The target is a protein from Atopomonas in the polyketide cyclase/dehydrase and lipid transport family. The binder is a small protein of 81 residues that meets it with two helices. Every structure and every binding outcome below is a computer prediction from modelled complexes; nothing here has been measured.

Target sequence: MPCPEGFIRIHSQAEIACSPAELFHYVTTPARWKEWHHSSLRTGPGAEQPLGVGARFEEDIRAGAVNAHLHWHVDHVQPEQCWIARADGTLGIELTLRYDFTNAPNGVLFQRTLDYRSRHPLLHWLHRLVLRHKVEKESAQALRELQKQIAQGMHR

Starting binder sequence: NDDDEEEEEELERIIAAARLARPIARRILAALRRAARRNGASPAARQEIADYEILLEILRNMLEYYTEELEEVRERRRRQQ

What chemical problem does this site pose? Much of it is one target helix with two characters. One stretch is greasy, with Leu122, Trp125, Leu126 and Val130. Further along, His133, Lys134 and Lys137 make it polar and positively charged. Nearby loops and strands add Gly64, Ala65, Val66, Leu91 and His120. A binder has to satisfy both characters at once. In the starting model, the binder's first helix runs from Glu7 and Glu10, near the lysines, to Leu20 and Ile24, near Trp125 and Leu122. Its second helix carries Asp51, Leu55, Ile58, Met62 and Tyr66. Which of these side chains can be improved?

## Mutant 1: Asp51Phe

Q: Asp51, on the binder's second helix, packs against the target's Leu91. If there is time to check, does Asp51Phe give the target a stronger partner than the best design so far, which is the starting design?

A: No, a much weaker one is predicted, and the starting design stays. Phe51 has no reliably modelled placement. Perhaps the large aromatic ring is too bulky for a spot that takes a small, polar side chain.

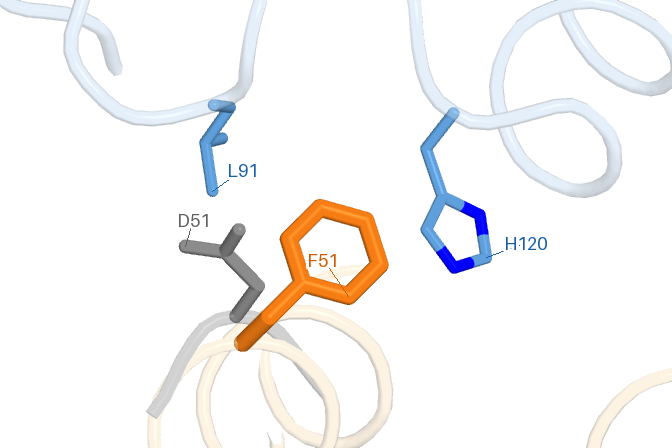
Asp51Phe beside the target's Leu91 and His120, with the old side chain gray, the new one orange and the target's residues blue. The close-ups each come from a single predicted structure, whose polar contacts are dashed; the text goes by what most predictions agree on, which may be fewer bonds.

## Mutant 2: Ile24Thr

Q: Ile24, on the first helix, packs on the target's Leu122. Suppose we are tempted to drop Ile24Thr from the panel. Would we miss a better binder?

A: No, it is predicted to bind about the same, and the design is not updated. Thr24 makes only slight contact with Leu122. Threonine is smaller and more polar than isoleucine, so this contact probably contributes little to the predicted binding.

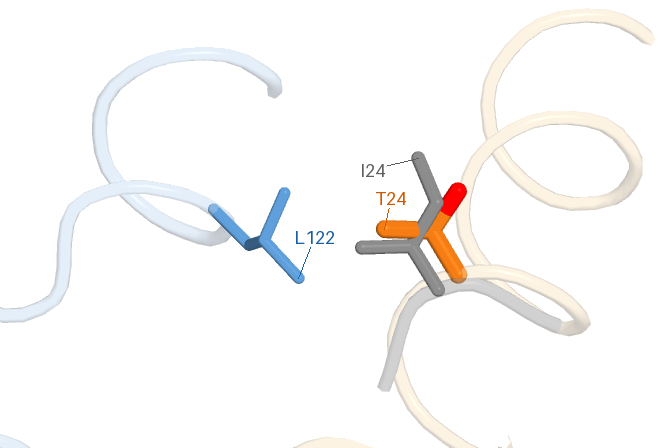
Ile24Thr beside the target's Leu122.

## Mutant 3: Leu55Lys

Q: Leu55, on the second helix, packs on the target's Leu91 and Leu122. How does Leu55Lys change affinity for the target?

A: It probably lowers it, and by a large margin, so the substitution is not kept. The model finds no dependable position for Lys55. A likely reason is that a positive charge is poorly suited to a pocket lined with leucines.

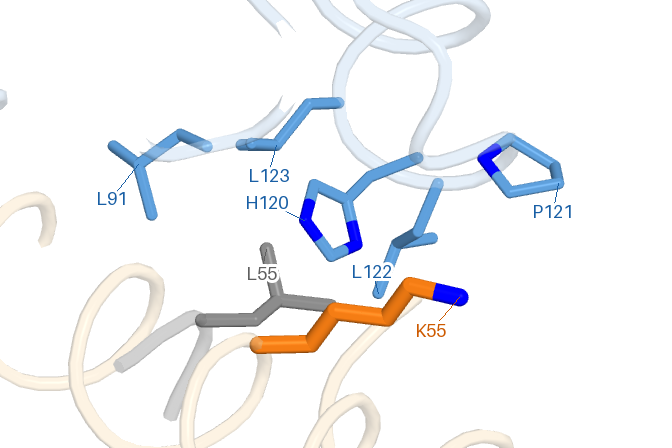
Leu55Lys beside the target's Leu91, His120, Pro121, Leu122 and Leu123.

## Mutant 4: Ile58Met

Q: Ile58, on the second helix, packs on the target's Val66. Should the Ile58Met mutant be considered a downgrade from the best design so far?

A: No, an upgrade is predicted, and Met58 is carried forward. It keeps Val66 and adds Leu91. Elsewhere, Ile14 gains Leu131 while Tyr66 loses Ala65. Methionine's longer, flexible, greasy chain plausibly lets it reach both residues.

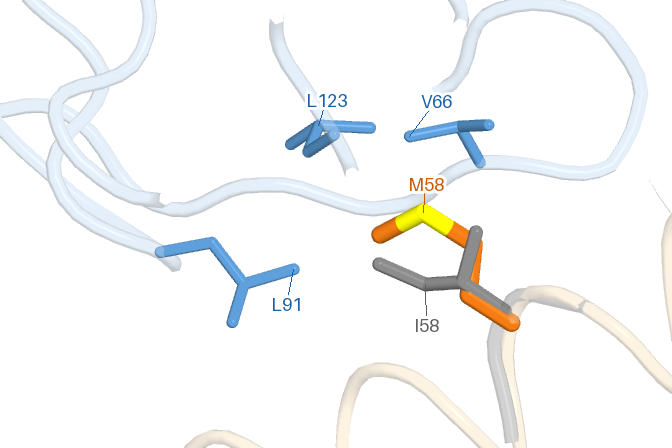
Ile58Met beside the target's Val66, Leu91 and Leu123.

## Mutant 5: Leu11Tyr/Arg13Met/Tyr52Val

Q: On the first helix, Leu11 and Arg13 only graze the target's Lys134 and Val130. On the second, Tyr52 packs on His120. Is Leu11Tyr/Arg13Met/Tyr52Val a gain-of-affinity mutant?

A: No, it is predicted to reduce affinity, and the Met58 design stays. Met13 now packs on Val130, but Tyr11 still grazes Lys134 and Val52 hardly meets His120. Glu7 also loses its salt bridges with Lys134 and Lys137, and Asp51 loses Leu91. The lost charge pairing may matter, though the three substitutions cannot be separated.

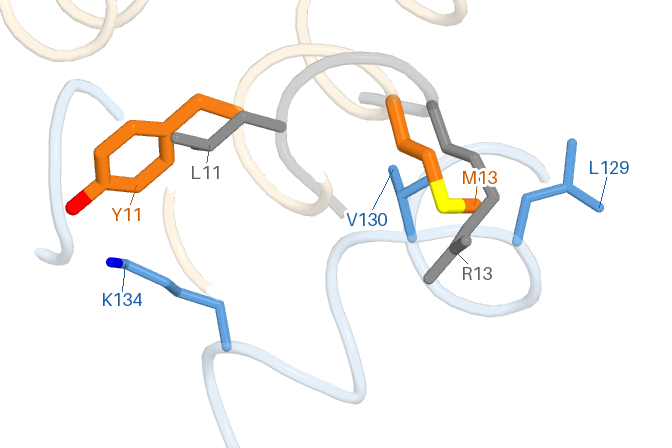
Leu11Tyr and Arg13Met beside the target's Leu129, Val130 and Lys134.

## Mutant 6: Glu10Asp/Ile14Met/Met58Ile

Q: Glu10 packs on the target's His133 and Lys134 and forms a salt bridge with Lys137. Ile14 packs on Val130, Leu131 and Lys134, and Met58 on Val66 and Leu91. Is Glu10Asp/Ile14Met/Met58Ile a stronger partner for the target than the best design so far?

A: No, a far weaker one is predicted, and nothing is carried forward. Asp10 hydrogen-bonds to His133 but loses the salt bridge. Met14 loses Leu131, and Ile58 loses Leu91. Tyr66 gains contacts with Gly64 and Ala65, without rescuing the prediction. Aspartate's shorter chain may cost the salt bridge, but the blame cannot be divided among the three.

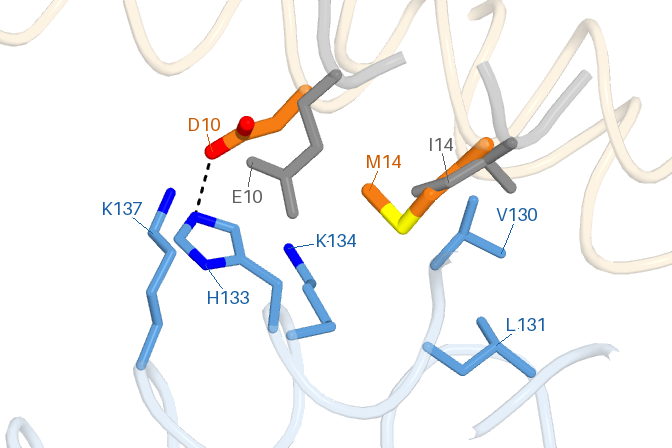
Glu10Asp and Ile14Met beside the target's Val130, Leu131, His133, Lys134 and Lys137.

## Mutant 7: Glu10Pro

Q: Glu10 again, this time alone, with the same contacts to His133, Lys134 and Lys137. If Glu10Pro were left out of the panel, would a better binder be missed?

A: No, it is predicted to bind about the same, so the design is unchanged. Pro10 keeps only His133. Meanwhile Glu7 hydrogen-bonds to His133 and packs on Lys137, and Tyr66 packs on Lys134. These neighbours may make up for the lost charge.

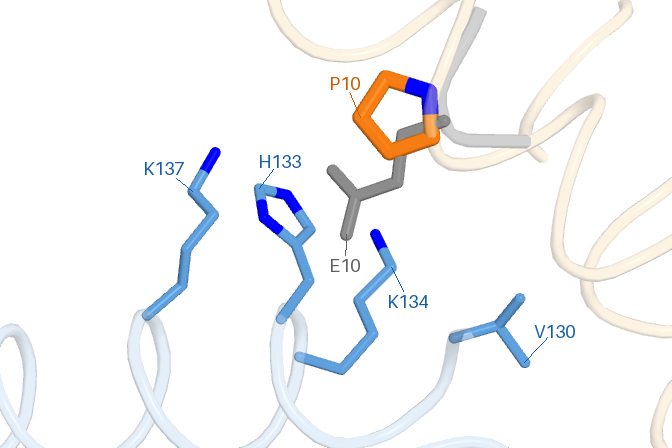
Glu10Pro beside the target's Val130, His133, Lys134 and Lys137.

## Mutant 8: Tyr65Thr

Q: Tyr65, on the second helix, packs on the target's Gly64 and Ala65. What does Tyr65Thr do to affinity?

A: It probably leaves it unchanged, and Tyr65 stays. Thr65 keeps Ala65 only. Tyr66 now packs on Gly64 and its side chain hydrogen-bonds to that residue's backbone, while Met62 gains Val66 and Ile14 loses Leu131. The smaller side chain seems to be offset by its neighbours.

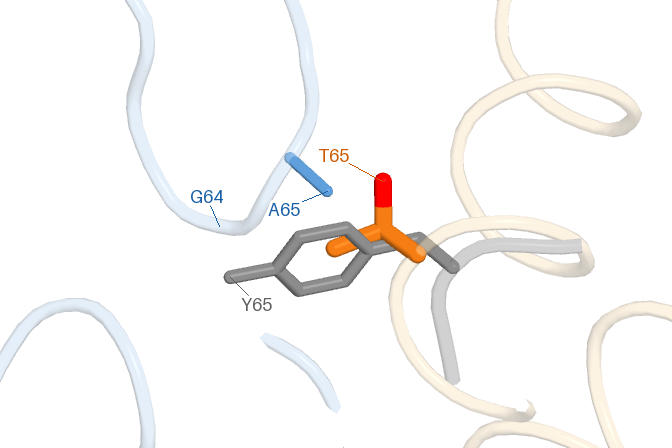
Tyr65Thr beside the target's Gly64 and Ala65.

## Mutant 9: Glu7Gln/Glu10Ala/Tyr66Leu

Q: Glu7 forms salt bridges with the target's Lys134 and Lys137. Glu10 pairs with Lys137 and packs on His133 and Lys134, while Tyr66 lightly touches Leu131 and Lys134. Is Glu7Gln/Glu10Ala/Tyr66Leu a downgrade from the best design so far?

A: Yes, a severe downgrade is predicted, and the design stays as it was. None of the three new side chains has a trustworthy placement. Two negative charges facing lysines disappear together, which is a plausible cause, though Tyr66Leu may share in it.

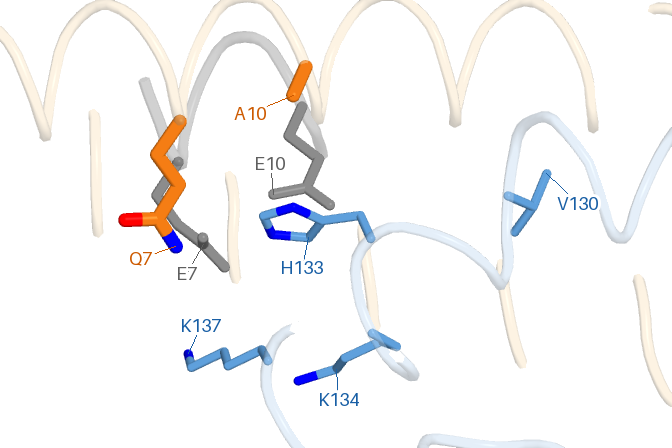
Glu7Gln and Glu10Ala beside the target's Val130, His133, Lys134 and Lys137.

## Mutant 10: Leu20Asn/Ala21Tyr/Leu55Asn

Q: Leu20 packs on the target's Trp125, while Ala21 and Leu55 both pack on Leu122. Does Leu20Asn/Ala21Tyr/Leu55Asn bring a gain in affinity?

A: No, a large loss is predicted, and none of it is kept. The model cannot place any of the three new residues with confidence. Two greasy side chains become polar at a greasy surface, which probably hurts, but the effect of Ala21Tyr cannot be isolated.

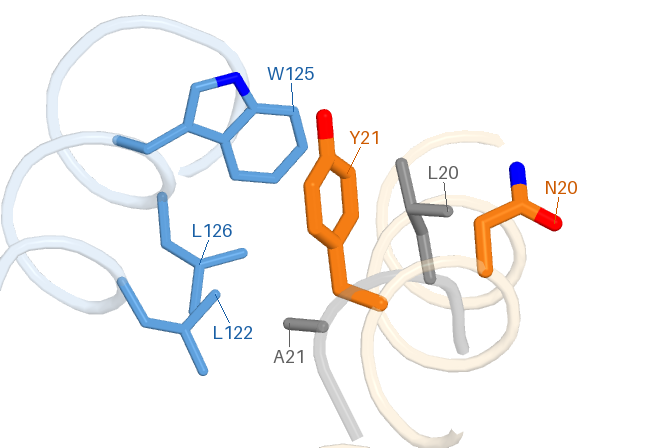
Leu20Asn and Ala21Tyr beside the target's Leu122, Trp125 and Leu126.

## Mutant 11: Met62Tyr

Q: Met62, on the second helix, packs on the target's Ala65 and Leu131. Could Met62Tyr make a stronger partner than the best design so far?

A: No, a much weaker one is predicted, and Met62 stays. Tyr62 packs on Val66 and Leu131, giving up Ala65. That small exchange does not explain so large a drop. Tyrosine's rigid, bulkier ring may fit poorly here, but the contacts do not show it.

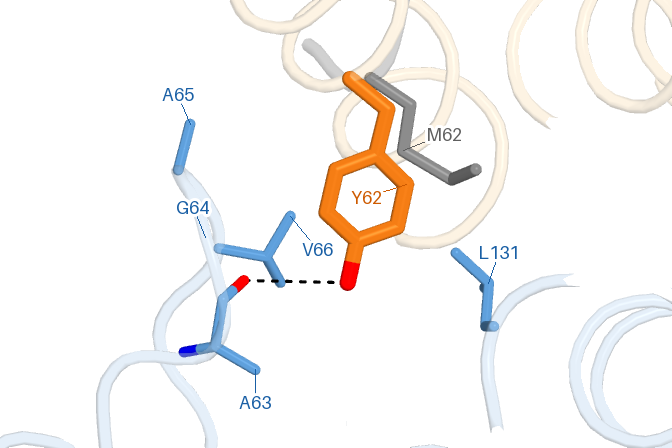
Met62Tyr beside the target's Ala63, Gly64, Ala65, Val66 and Leu131.

## Mutant 12: Leu55Phe

Q: Leu55 packs on the target's Leu122. If Leu55Phe were dropped from the panel, would that mean missing a better binder?

A: Yes, it is worth keeping; better binding is predicted, and Phe55 is carried forward. It packs on Leu91, His120, Leu122, Leu123 and Leu126, and Met62 gains Val66. The larger aromatic side chain probably covers more of this greasy surface than leucine does.

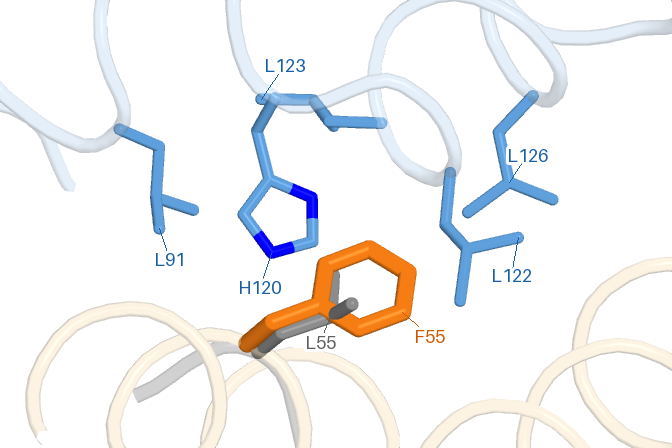
Leu55Phe beside the target's Leu91, His120, Leu122, Leu123 and Leu126.

## Mutant 13: Tyr52Leu/Phe55Asp/Met62Asp

Q: Tyr52 packs on the target's His120, Phe55 on Leu91, His120, Leu122, Leu123 and Leu126, and Met62 on Val66 and Leu131. How does Tyr52Leu/Phe55Asp/Met62Asp alter affinity?

A: It probably lowers it greatly, and the Phe55 design stays. No new side chain settles into a credible position. Placing two negative charges among greasy target residues is the likely problem, though Tyr52Leu changes at the same time.

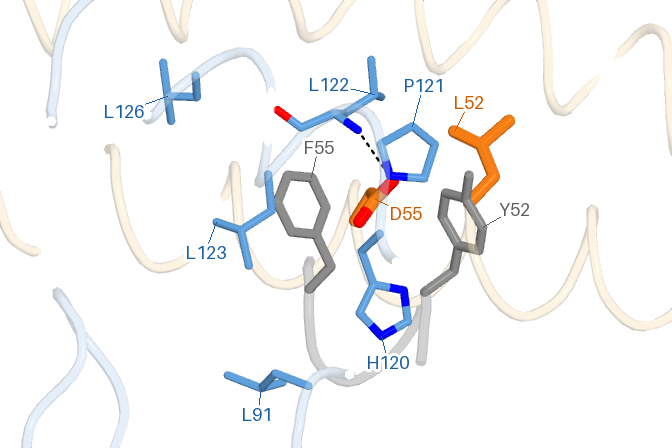
Tyr52Leu and Phe55Asp beside the target's Leu91, His120, Pro121, Leu122, Leu123 and Leu126.

## Mutant 14: Leu11Asp/Ile54Leu/Leu59Val

Q: Leu11 grazes the target's Lys134, Ile54 packs on Leu91, and Leu59 brushes Leu126. Would Leu11Asp/Ile54Leu/Leu59Val count as a downgrade?

A: No, an upgrade is predicted, and all three substitutions are carried forward. Asp11 forms a salt bridge with Lys134, Leu54 still packs on Leu91, and Val59 has no steady contact. Glu10 and Glu69 also gain salt bridges with Lys134, while Glu7 loses its own with Lys134 and Lys137. A new negative charge near a lysine may help, but the three changes are not tested apart.

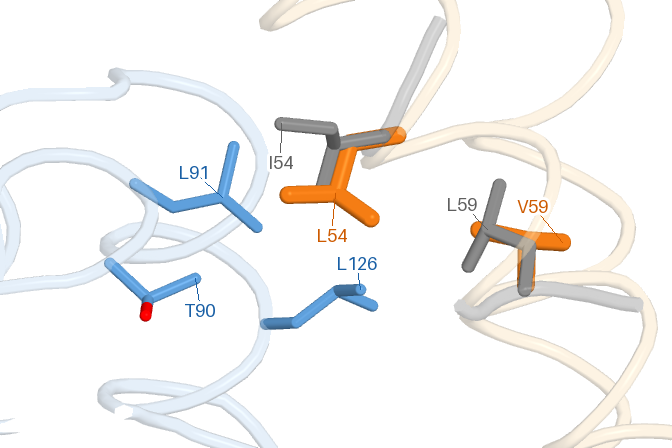
Ile54Leu and Leu59Val beside the target's Thr90, Leu91 and Leu126.

## Mutant 15: Ala21Glu

Q: Ala21, on the first helix, makes slight contact with the target's Leu122, Trp125 and Leu126. Is Ala21Glu a gain-of-affinity substitution?

A: No, it is predicted to reduce affinity, and Ala21 stays. Glu21 packs on Leu122 and Leu126, yet Ala17 and Leu20 both lose Trp125, and Glu10 no longer packs on Lys134. A charged side chain is probably a poor match for this greasy patch.

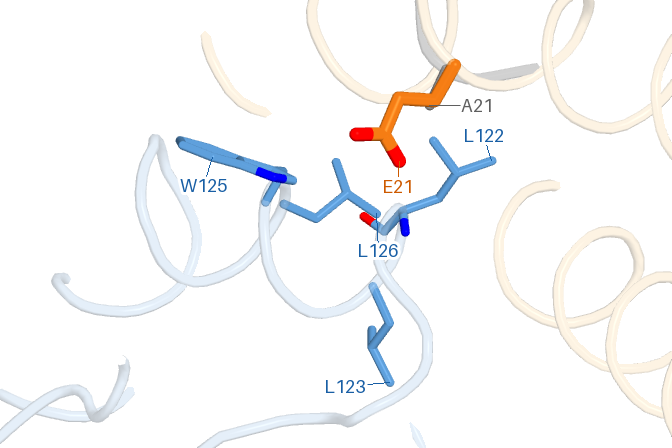
Ala21Glu beside the target's Leu122, Leu123, Trp125 and Leu126.

## Mutant 16: Phe55Leu

Q: Phe55 now packs on the target's His120, Leu122, Leu123 and Leu126. With the other substitutions in place, does Phe55Leu give the target a stronger partner?

A: No, a weaker one is predicted, and Phe55 stays. Leu55 packs only on Leu122 and Leu123, although Ala21 gains Leu122. Leucine's smaller size probably leaves part of the surface uncovered, in line with the earlier swap in the other direction.

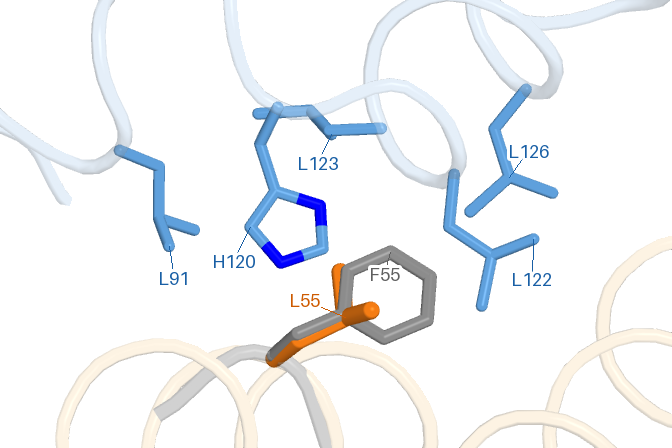
Phe55Leu beside the target's Leu91, His120, Leu122, Leu123 and Leu126.

## Mutant 17: Leu20Ile

Q: Leu20, on the first helix, packs on the target's Trp125. Can Leu20Ile be left out of the panel without missing a better binder?

A: Yes, it can; it is predicted to bind about the same, and Leu20 stays. Ile20 also packs on Trp125. The two side chains are similar in size and equally greasy, which probably explains the match.

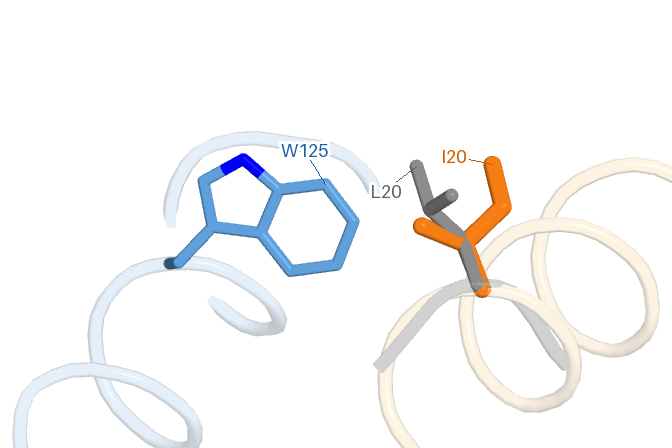
Leu20Ile beside the target's Trp125.

## The final design and what the target wants

The best design overall is therefore the one from the Leu11Asp/Ile54Leu/Leu59Val mutant, which also carries Ile58Met and Leu55Phe. It is predicted to bind far better than the starting design.

Final binder sequence: NDDDEEEEEEDERIIAAARLARPIARRILAALRRAARRNGASPAARQEIADYELFLEMVRNMLEYYTEELEEVRERRRRQQ

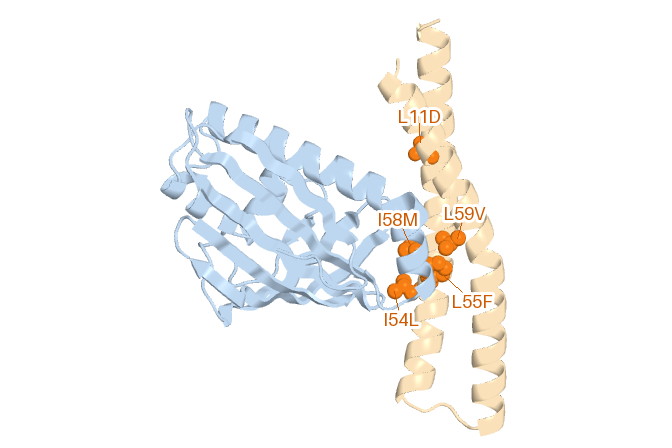
The whole final complex, with the target pale blue, the binder pale orange and the side chains that differ from the start shown as orange spheres.

Q: What does this target want from a binder?

A: The predictions favor a greasy centre with negative charge at one end. Position 55 gives the clearest lesson: phenylalanine beats leucine in both directions, and lysine alone is far worse. Asparagine and aspartate also appear there only in mutants that fail badly, alongside other changes. Position 58 favors methionine over isoleucine. Position 62 favors methionine over tyrosine, for reasons the contacts leave open.

Facing Trp125, position 20 accepts leucine or isoleucine. Its neighbour, position 21, is better small than charged. Position 51 should not become phenylalanine, while positions 24 and 65 tolerate threonine.

Near Lys134 and Lys137, the predictions favor keeping several acidic side chains, such as Glu10, Asp11 and Glu69. No single one is shown to be essential: Glu10Pro alone changes little, and the benefit of Asp11 is seen only together with two other substitutions. What to avoid is charge in the greasy centre and, more tentatively, removing several acids at once.